Q: A glutamate on a loop of the target, a YdhG-like domain-containing protein, faces both positive and negative side chains of an antibody Fv.

The target sequence is: MSDSWKPVTYVQLINLMSHNESQLEESFRPFWNAIRLPAAELWQQHPWGNEGCGFWVLATAGRHCIYYNDLTEGFSVGQFERWGHIINYQKSKAGLQHAIDSLLQQEPLTESA

The starting Fv is: VH: QVQLVQSGAEVKKPGASVKVSCKASGYNLTRPELHWVRQAPGQGLEWMGYIIPKFGFTNYHQNFKDRVTMTRDTSISTAYMELSRLRSDDTAVYYCARLILRLGRIVGFDPWGQGTTVTVSS VL: DIVMSQSPSSLSASVGDRVTITCKSSQSLYDFASGLNKLAWYQQKPGKSPKLLIYWADNLQSGVPDRFSGSGSGTDFTLTISSLQPEDFATYYCQQVRFGFTFGQGTKLEIK

The predicted pose of the binder on its target:
Amino acid sequence: MSDSWKPVTYVQLINLMSHNESQLEESFRPFWNAIRLPAAELWQQHPWGNEGCGFWVLATAGRHCIYYNDLTEGFSVGQFERWGHIINYQKSKAGLQHAIDSLLQQEPLTESA
Amino acid sequence: QVQLVQSGAEVKKPGASVKVSCKASGYNLTRPELHWVRQAPGQGLEWMGYIIPKFGFTNYHQNFKDRVTMTRDTSISTAYMELSRLRSDDTAVYYCARLILRLGRIVGFDPWGQGTTVTVSS
Amino acid sequence: DIVMSQSPSSLSASVGDRVTITCKSSQSLYDFASGLNKLAWYQQKPGKSPKLLIYWADNLQSGVPDRFSGSGSGTDFTLTISSLQPEDFATYYCQQVRFGFTFGQGTKLEIK
Repeated sequence: MSDSWKPVTYVQLINLMSHNESQLEESFRPFWNAIRLPAAELWQQHPWGNEGCGFWVLATAGRHCIYYNDLTEGFSVGQFERWGHIINYQKSKAGLQHAIDSLLQQEPLTESA
Repeated sequence: QVQLVQSGAEVKKPGASVKVSCKASGYNLTRPELHWVRQAPGQGLEWMGYIIPKFGFTNYHQNFKDRVTMTRDTSISTAYMELSRLRSDDTAVYYCARLILRLGRIVGFDPWGQGTTVTVSS
Repeated sequence: DIVMSQSPSSLSASVGDRVTITCKSSQSLYDFASGLNKLAWYQQKPGKSPKLLIYWADNLQSGVPDRFSGSGSGTDFTLTISSLQPEDFATYYCQQVRFGFTFGQGTKLEIK
């Protein structure tokens, strides 16, 4: 039960970020640097993160964001329409590289010759 | 089958521009990175840069960044590479190629387009 | 700027021979985050586009005959063809994918 959880502190987040950024594919670093926020922001996410809690959002691209889900201890992709609110979230235990892959999302096509 | 089909051969004069198209079938062009590589006659492969079609993000090799523009039109599953201020040493076959990832890690390029010959002569 | 050097530049061999091609990187291609050597090998036949053979130094791409193998780590890598077939006439390229994308200069294999 995580009804009373709190997000990691900013210091804890910086340590998580430092570790996970060191694991990125070097060829994707230009893209990550282009989408990363200057500073991480706490965004509201119902039903989690109400009452002054939230998830740390690290990056945005289009109408998607990358955030840290403290409940599952992983990086996730979310959607937003208004700055500061995540409207479509998912559970994740994955690292940052996997979240970037999910943002880029591979979709199989079945057309064949 | 996953395929990349490129536009036909081009003959250009020095100083002109060329725009090569690369149409994807059998997969969604918005994913993943699409790379451009060229090969001068009798020479090796030279990486030029890539586009992430979903977001239009581009990253160019330093040798080309002042002259190359990579774009896409996802509605017709097509990417483009335009090279301006052409010189005779830009004569080459130009390939598009899809980046493959496994377990979030870069593998290499598969498939490649069939290539587009660009000849620059005065 | 990473440099990829292949040797030999060209070679001739007979059907059935064992062939080795080497590739050397100016920097280590071993990526601690993934535990992988970020090197690929390609085959290019005359008039055709390149075909991926080997990835992560020693993993065989699907559909590639098992006479092809890769080995090495760090800065030194080898492509081996254990019993050369007539269809193996081609130019072979290594490619580093750790620090961007850089191809070796190629090795042309001619079959007698």

How should I read the comparisons?

A: Every structure and binding outcome here is computationally predicted, not measured. Each step is compared with the parent sequence, the best design up to that point. H: and L: mark the antibody's heavy and light chains, numbered sequentially along each chain shown. Unprefixed residues, such as that glutamate, Glu25, belong to the target.

Q: Does H:G104A impair binding to the target?

A: No, predicted binding is left intact. In CDR-H3, alanine keeps glycine's backbone hydrogen bond to Gln97 and adds packing against His98 and Asp101. Elsewhere, H:Ile106 gains a backbone hydrogen bond to Glu25, while H:Glu33 loses its packing against Phe28. With no net benefit, the parent sequence stays.

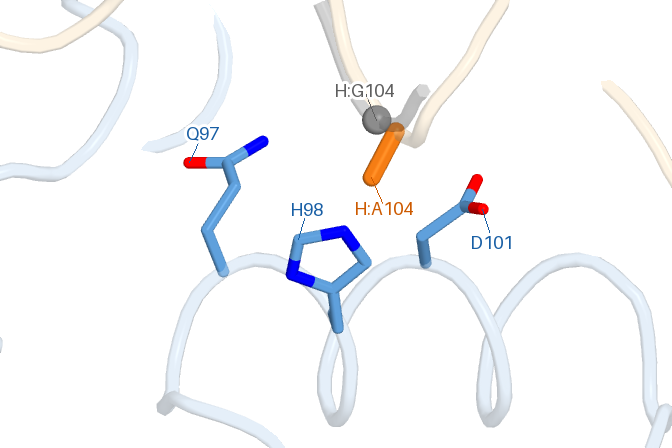
H:G104A is shown with the old residue in gray, the new side chain in orange, and target Gln97, His98 and Asp101 in blue. Here and below, any dashes link polar atoms that lie close in one sampled model; a bond that most other predictions lack is treated as absent in the text.

Q: Is binding better after H:G104A + L:F99S, or not?

A: Better, yes, as predicted, and the pair enters the parent sequence. H:Ala104 rests against Gln97, His98 and Asp101, and H:Arg105 gains contact with Gln97. In CDR-L3, the phenylalanine lying against Glu26 becomes a serine that hardly reaches it. Since the alanine alone is neutral, the serine seems to matter, by itself or in combination. Perhaps a small polar residue suits that acidic neighbor better than a hydrophobic ring.

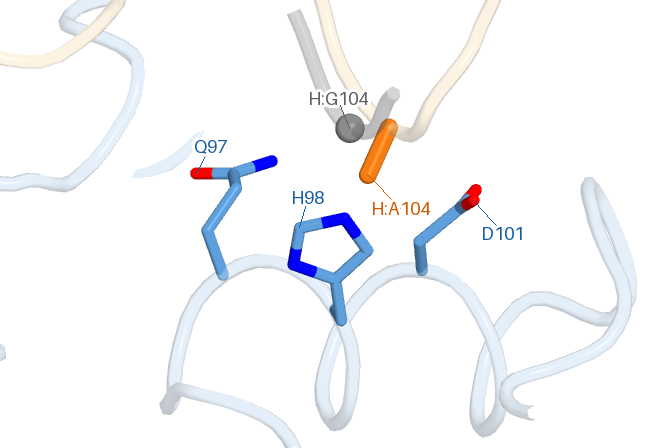
H:G104A is shown with target Gln97, His98 and Asp101.

Q: Does the L:S99G variant still hold onto the target as well as before?

A: Yes, just as well in the model. Glycine, like serine, only grazes Glu26, suggesting that the hydroxyl contributes little here. The parent sequence keeps serine.

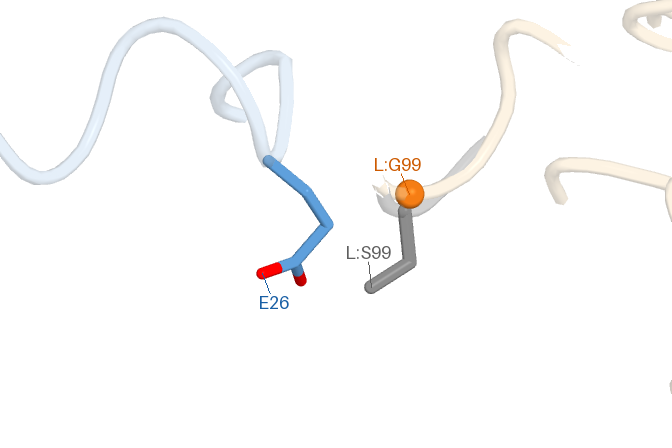
L:S99G is shown with target Glu26.

Q: Which direction does affinity move with H:L99Y?

A: Downward, by prediction. This CDR-H3 position only brushes Phe28 in either design. H:Ala104 and H:Arg105 lose their packing against Gln97, while H:Leu101 gains contact with Asp101 and L:Ser99 with Glu26. The larger ring may shift the loop, but these mixed changes offer no clear explanation.

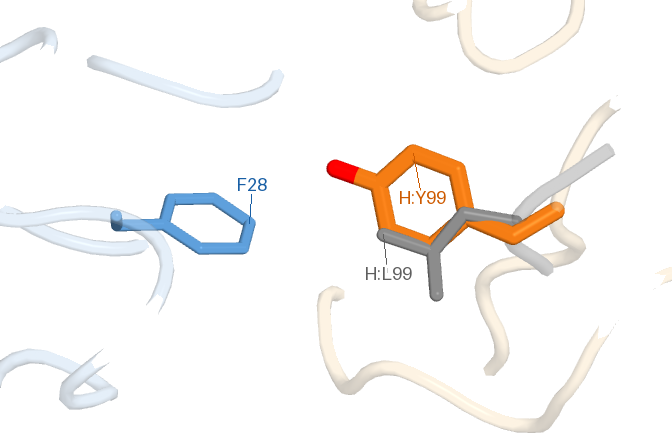
H:L99Y is shown with target Phe28.

Q: Does H:I52W impair binding?

A: Yes, predicted binding is severely impaired. In CDR-H2, isoleucine fits against the hydrophobic Phe31 and Leu104. With tryptophan, no reliable bound arrangement emerges, plausibly because its double ring is too large for the space.

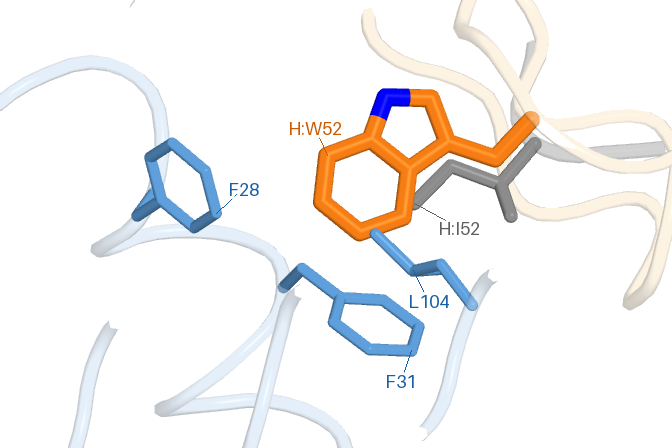
H:I52W is shown with target Phe28, Phe31 and Leu104.

Q: Is binding better after H:F57Y + H:I106L, or not?

A: It is predicted to be far worse. In CDR-H2, tyrosine keeps phenylalanine's contacts with Pro30, Phe31 and Ala34 and adds a hydrogen bond to the Pro30 backbone. In CDR-H3, leucine keeps isoleucine's contacts with Glu25 and also reaches Phe28. H:Arg105 loses its packing against Gln97. These contacts do not account for so large a drop, and this step alone cannot separate the mutations.

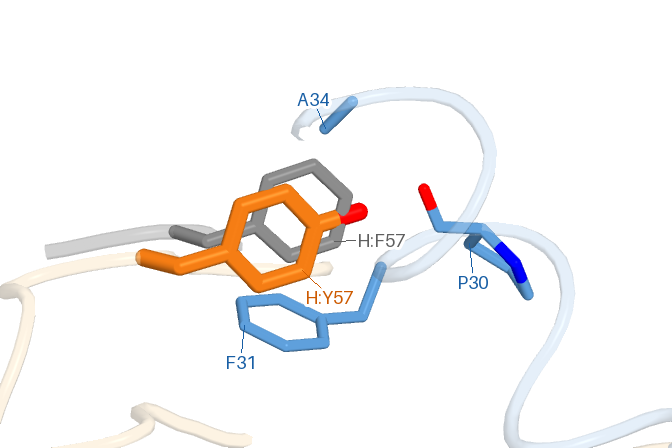
H:F57Y is shown with target Pro30, Phe31 and Ala34.

Q: Does the H:F57L variant hold on as well as before?

A: No, it is expected to hold on far less well, and its placement on the target is uncertain. The original ring covers Pro30, Phe31 and Ala34 along a helix. Leucine is also hydrophobic, so the ring's broad, flat shape probably matters.

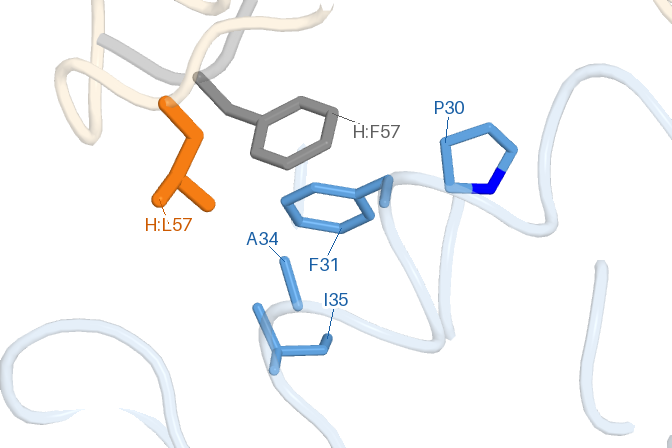
H:F57L is shown with target Pro30, Phe31, Ala34 and Ile35.

Q: Which way does affinity move with H:R105D?

A: Sharply downward, in the prediction. This CDR-H3 arginine forms a salt bridge with Glu25, hydrogen-bonds to the Gln23 backbone and lies against Gln97. The aspartate variant has no dependable modelled complex. A likely reason is that a short, negative side chain gives up arginine's reach and repels Glu25.

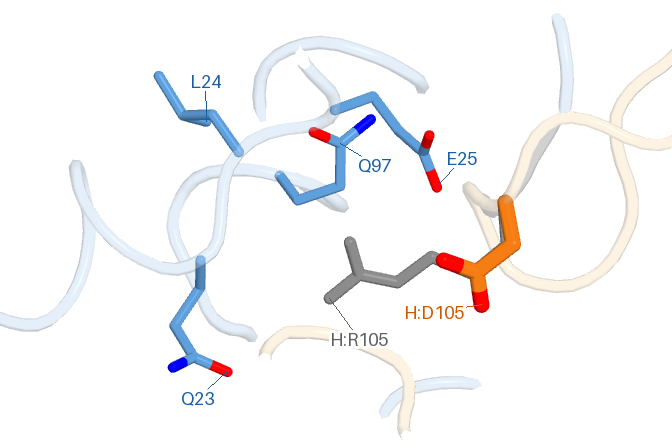
H:R105D is overlaid on the parent's pose with target Gln23, Leu24, Glu25 and Gln97.

Q: Does L:K38Y impair binding?

A: Yes, computed binding is greatly impaired. The CDR-L1 lysine also forms a salt bridge with Glu25, and the tyrosine variant cannot be placed with confidence. Lost charge, added bulk or both could be responsible, especially with the negative L:Asp31 already close to Glu25.

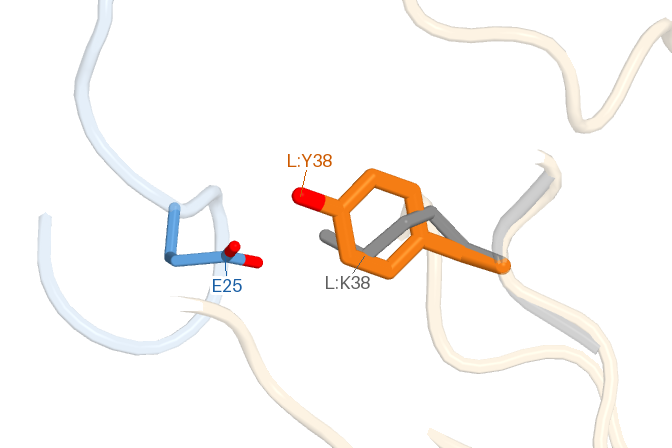
L:K38Y is overlaid on the parent's pose with target Glu25.

Q: Is binding better after H:N59Y + H:I106Y, or not?

A: Not better; it is predicted to be worse. In CDR-H2, H:Tyr59 leans on Pro30, which asparagine scarcely reaches. H:Tyr106 retains the Glu25 contacts, adds packing against Ser27 and Phe28, and hydrogen-bonds to the Ser27 backbone. The added contacts leave the decline unexplained, and neither mutation can be singled out.

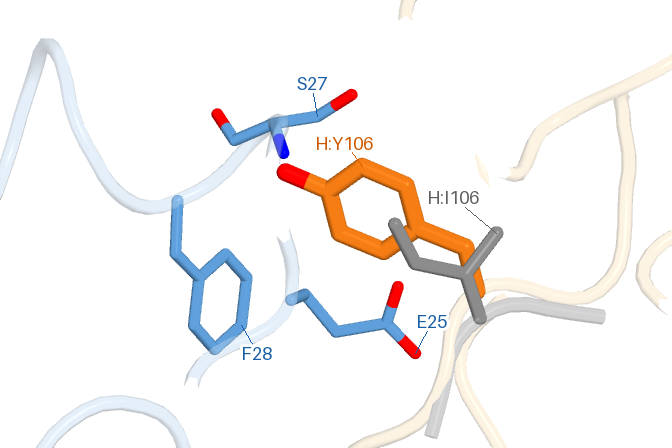
H:I106Y is shown with target Glu25, Ser27 and Phe28.

Q: Does the H:F55I variant still hold onto the target as well?

A: No, it holds on less well in the model. This CDR-H2 phenylalanine spans a hydrophobic patch formed by Phe31, Ala61, Leu103 and Leu104. Isoleucine retains only Phe31, apparently too short to cover the rest.

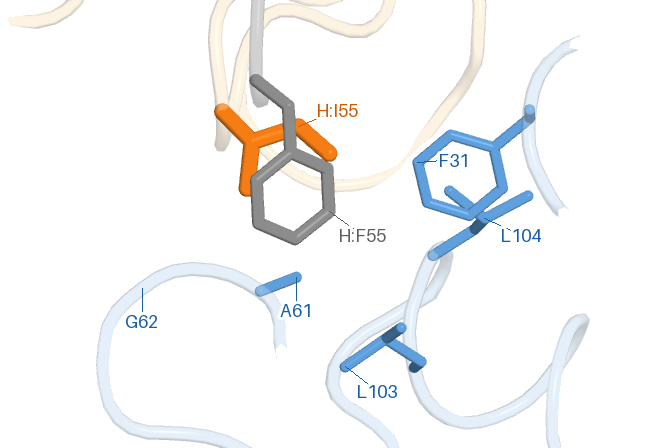
H:F55I is shown with target Phe31, Ala61, Gly62, Leu103 and Leu104.

Q: Which direction does affinity move with H:I106L alone?

A: Nowhere; predicted affinity stays put, and so does the parent sequence. Leucine still lies against Glu25, losing the backbone hydrogen bond to it but gaining contact with Phe28. This points to H:F57Y, alone or in combination, as the source of the drop with H:F57Y + H:I106L. Its hydroxyl may be costly to accommodate on a nonpolar surface.

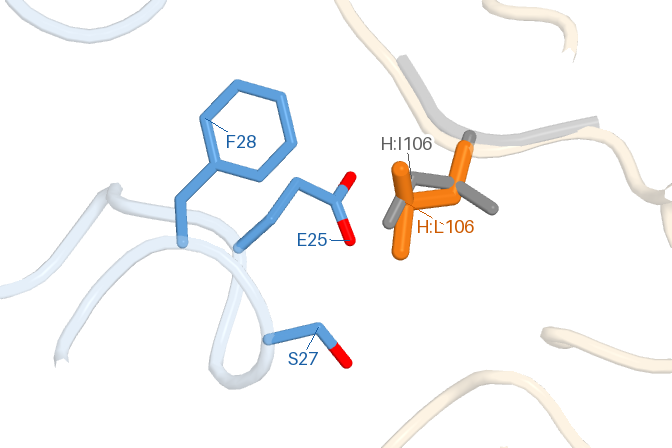
H:I106L is shown with target Glu25, Ser27 and Phe28.

Q: Does H:F55G impair binding?

A: Yes, predicted binding is drastically impaired, with no trustworthy bound structure. Glycine has no side chain to cover Phe31, Ala61, Leu103 and Leu104. Together with the milder loss for isoleucine, this suggests that coverage of the patch is what counts.

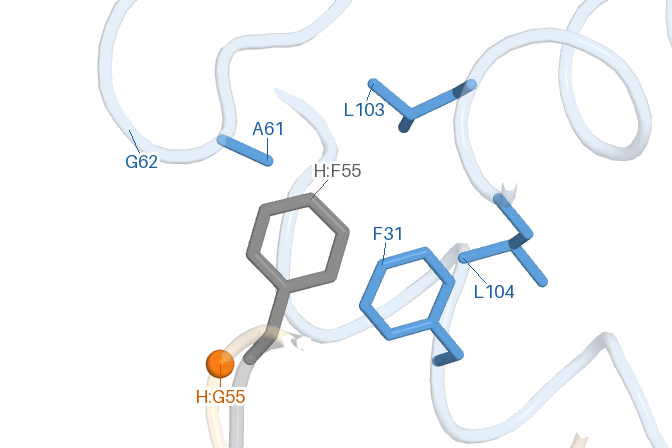
H:F55G is overlaid on the parent's pose with target Phe31, Ala61, Gly62, Leu103 and Leu104.

Q: Is binding better after H:A104H, or not?

A: Not better; essentially unchanged in the prediction. Histidine keeps the backbone hydrogen bond to Gln97 and adds hydrogen bonds to His98 and Asp101, but neither it nor H:Arg105 now packs against Gln97. The new bonds may merely replace ones to water. Alanine stays in the parent sequence.

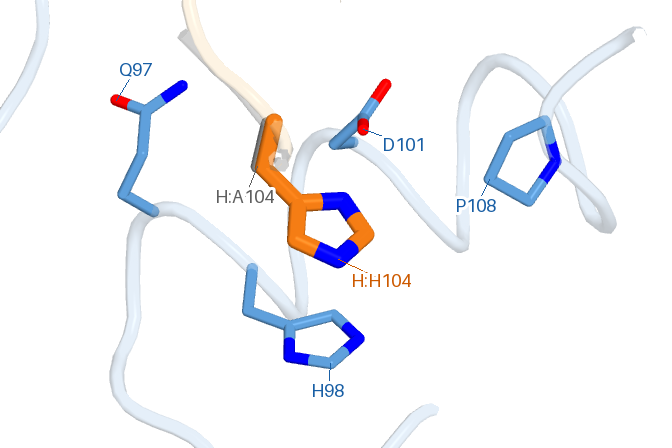
H:A104H is shown with target Gln97, His98, Asp101 and Pro108.

Q: Does the H:Y50N variant hold on as well as before?

A: No, it is predicted to hold on much less well. The CDR-H2 tyrosine hydrogen-bonds to the Ser27 backbone, whereas the variant settles into no convincing position. Asparagine can form hydrogen bonds too, but probably lacks the length to make this one or the bulk to fill the ring's space.

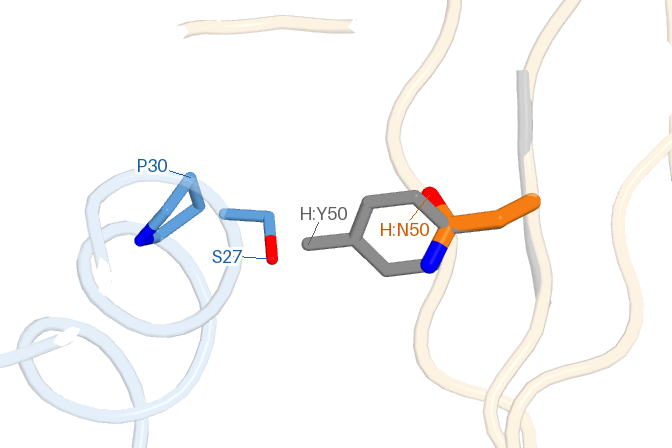
H:Y50N is overlaid on the parent's pose with target Ser27 and Pro30.

Q: Which way does affinity move with H:P32G?

A: Upward, as computed, and glycine joins the parent sequence. The CDR-H1 proline makes only glancing contact with Leu104, while glycine forms a backbone-to-backbone hydrogen bond with it. Glycine has the amide hydrogen that proline lacks and is more flexible, and either could enable that bond. This seems to outweigh H:Ala104 losing its packing against Gln97.

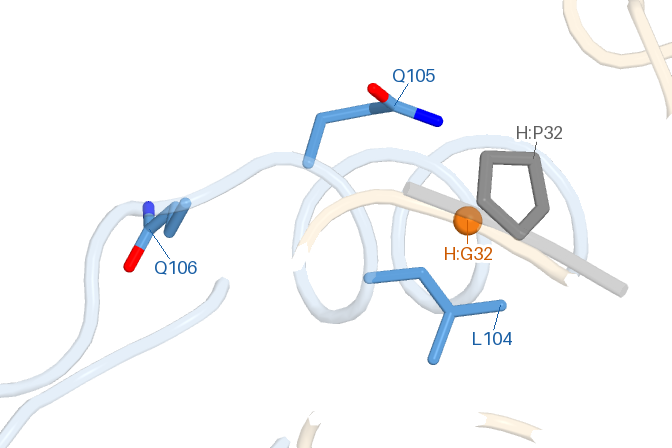
H:P32G is shown with target Leu104, Gln105 and Gln106.

Q: Does H:E33V impair binding?

A: No, it improves predicted binding, and valine is carried forward. The CDR-H1 glutamate only skims Phe28 and Leu104, whereas valine nestles against Phe28, as H:Leu99 now does too. H:Ala104 regains its packing against Gln97 and H:Arg105 its salt bridge with Glu25, though L:Ser99 loses a hydrogen bond that the parent makes to Glu26. Replacing a charge with a compact nonpolar group probably suits this hydrophobic spot.

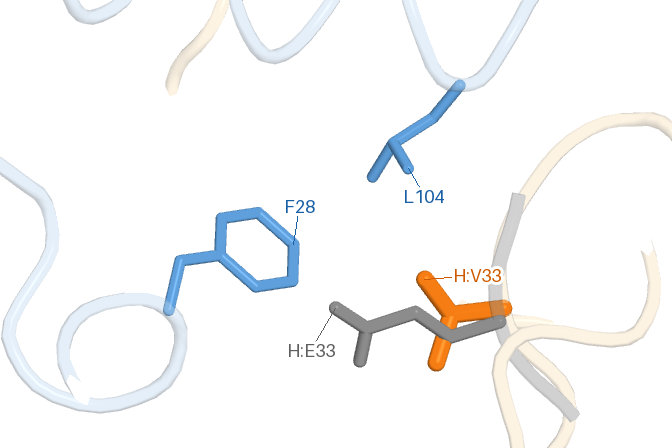
H:E33V is shown with target Phe28 and Leu104.

Q: Which design comes out best overall?

A: The one carrying H:P32G + H:E33V + H:G104A + L:F99S. It is predicted to bind far better than the starting Fv, with a confidently modelled interface.

Its sequence is: VH: QVQLVQSGAEVKKPGASVKVSCKASGYNLTRGVLHWVRQAPGQGLEWMGYIIPKFGFTNYHQNFKDRVTMTRDTSISTAYMELSRLRSDDTAVYYCARLILRLARIVGFDPWGQGTTVTVSS VL: DIVMSQSPSSLSASVGDRVTITCKSSQSLYDFASGLNKLAWYQQKPGKSPKLLIYWADNLQSGVPDRFSGSGSGTDFTLTISSLQPEDFATYYCQQVRSGFTFGQGTKLEIK

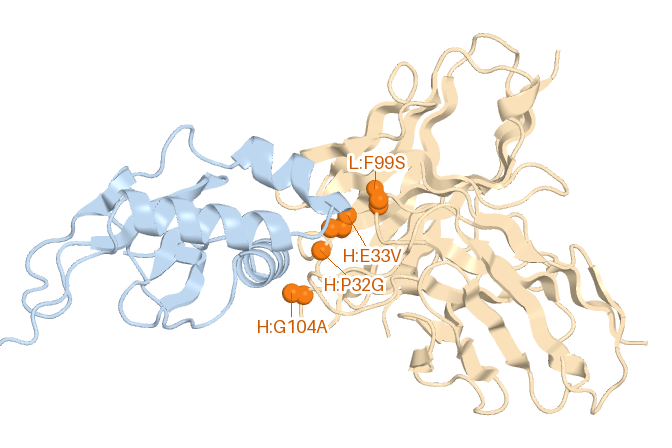
The whole final complex is shown with the target in pale blue, the binder in pale orange, and side chains that differ from the start as orange spheres.

Q: What does this target want from a binder?

A: The predictions favor closely fitted hydrophobic side chains around Phe31: H:Ile52 against Phe31 and Leu104, H:Phe55 reaching across to Ala61 and Leu103, and H:Phe57 along Pro30 and Ala34. Beside Phe28, they favor the nonpolar H:Val33 and H:Leu99.

They also favor positive charges at Glu25, supplied by H:Arg105 and L:Lys38, and hydrogen bonds to the target's backbone, from H:Tyr50 to Ser27 and from H:Gly32 to Leu104. There is latitude elsewhere: glycine can replace L:Ser99, histidine can replace H:Ala104, and leucine can replace H:Ile106.

The predictions argue against large rings in place of H:Ile52 or H:Leu99, smaller side chains in place of H:Tyr50, H:Phe55 or H:Phe57, and probably a hydroxyl on H:Phe57. They also disfavor removing the positive charges near Glu25, an acid beside Phe28, and proline where the backbone can bond to Leu104. Extra contacts alone do not ensure better predicted binding; shape and charge have to suit the surface they meet.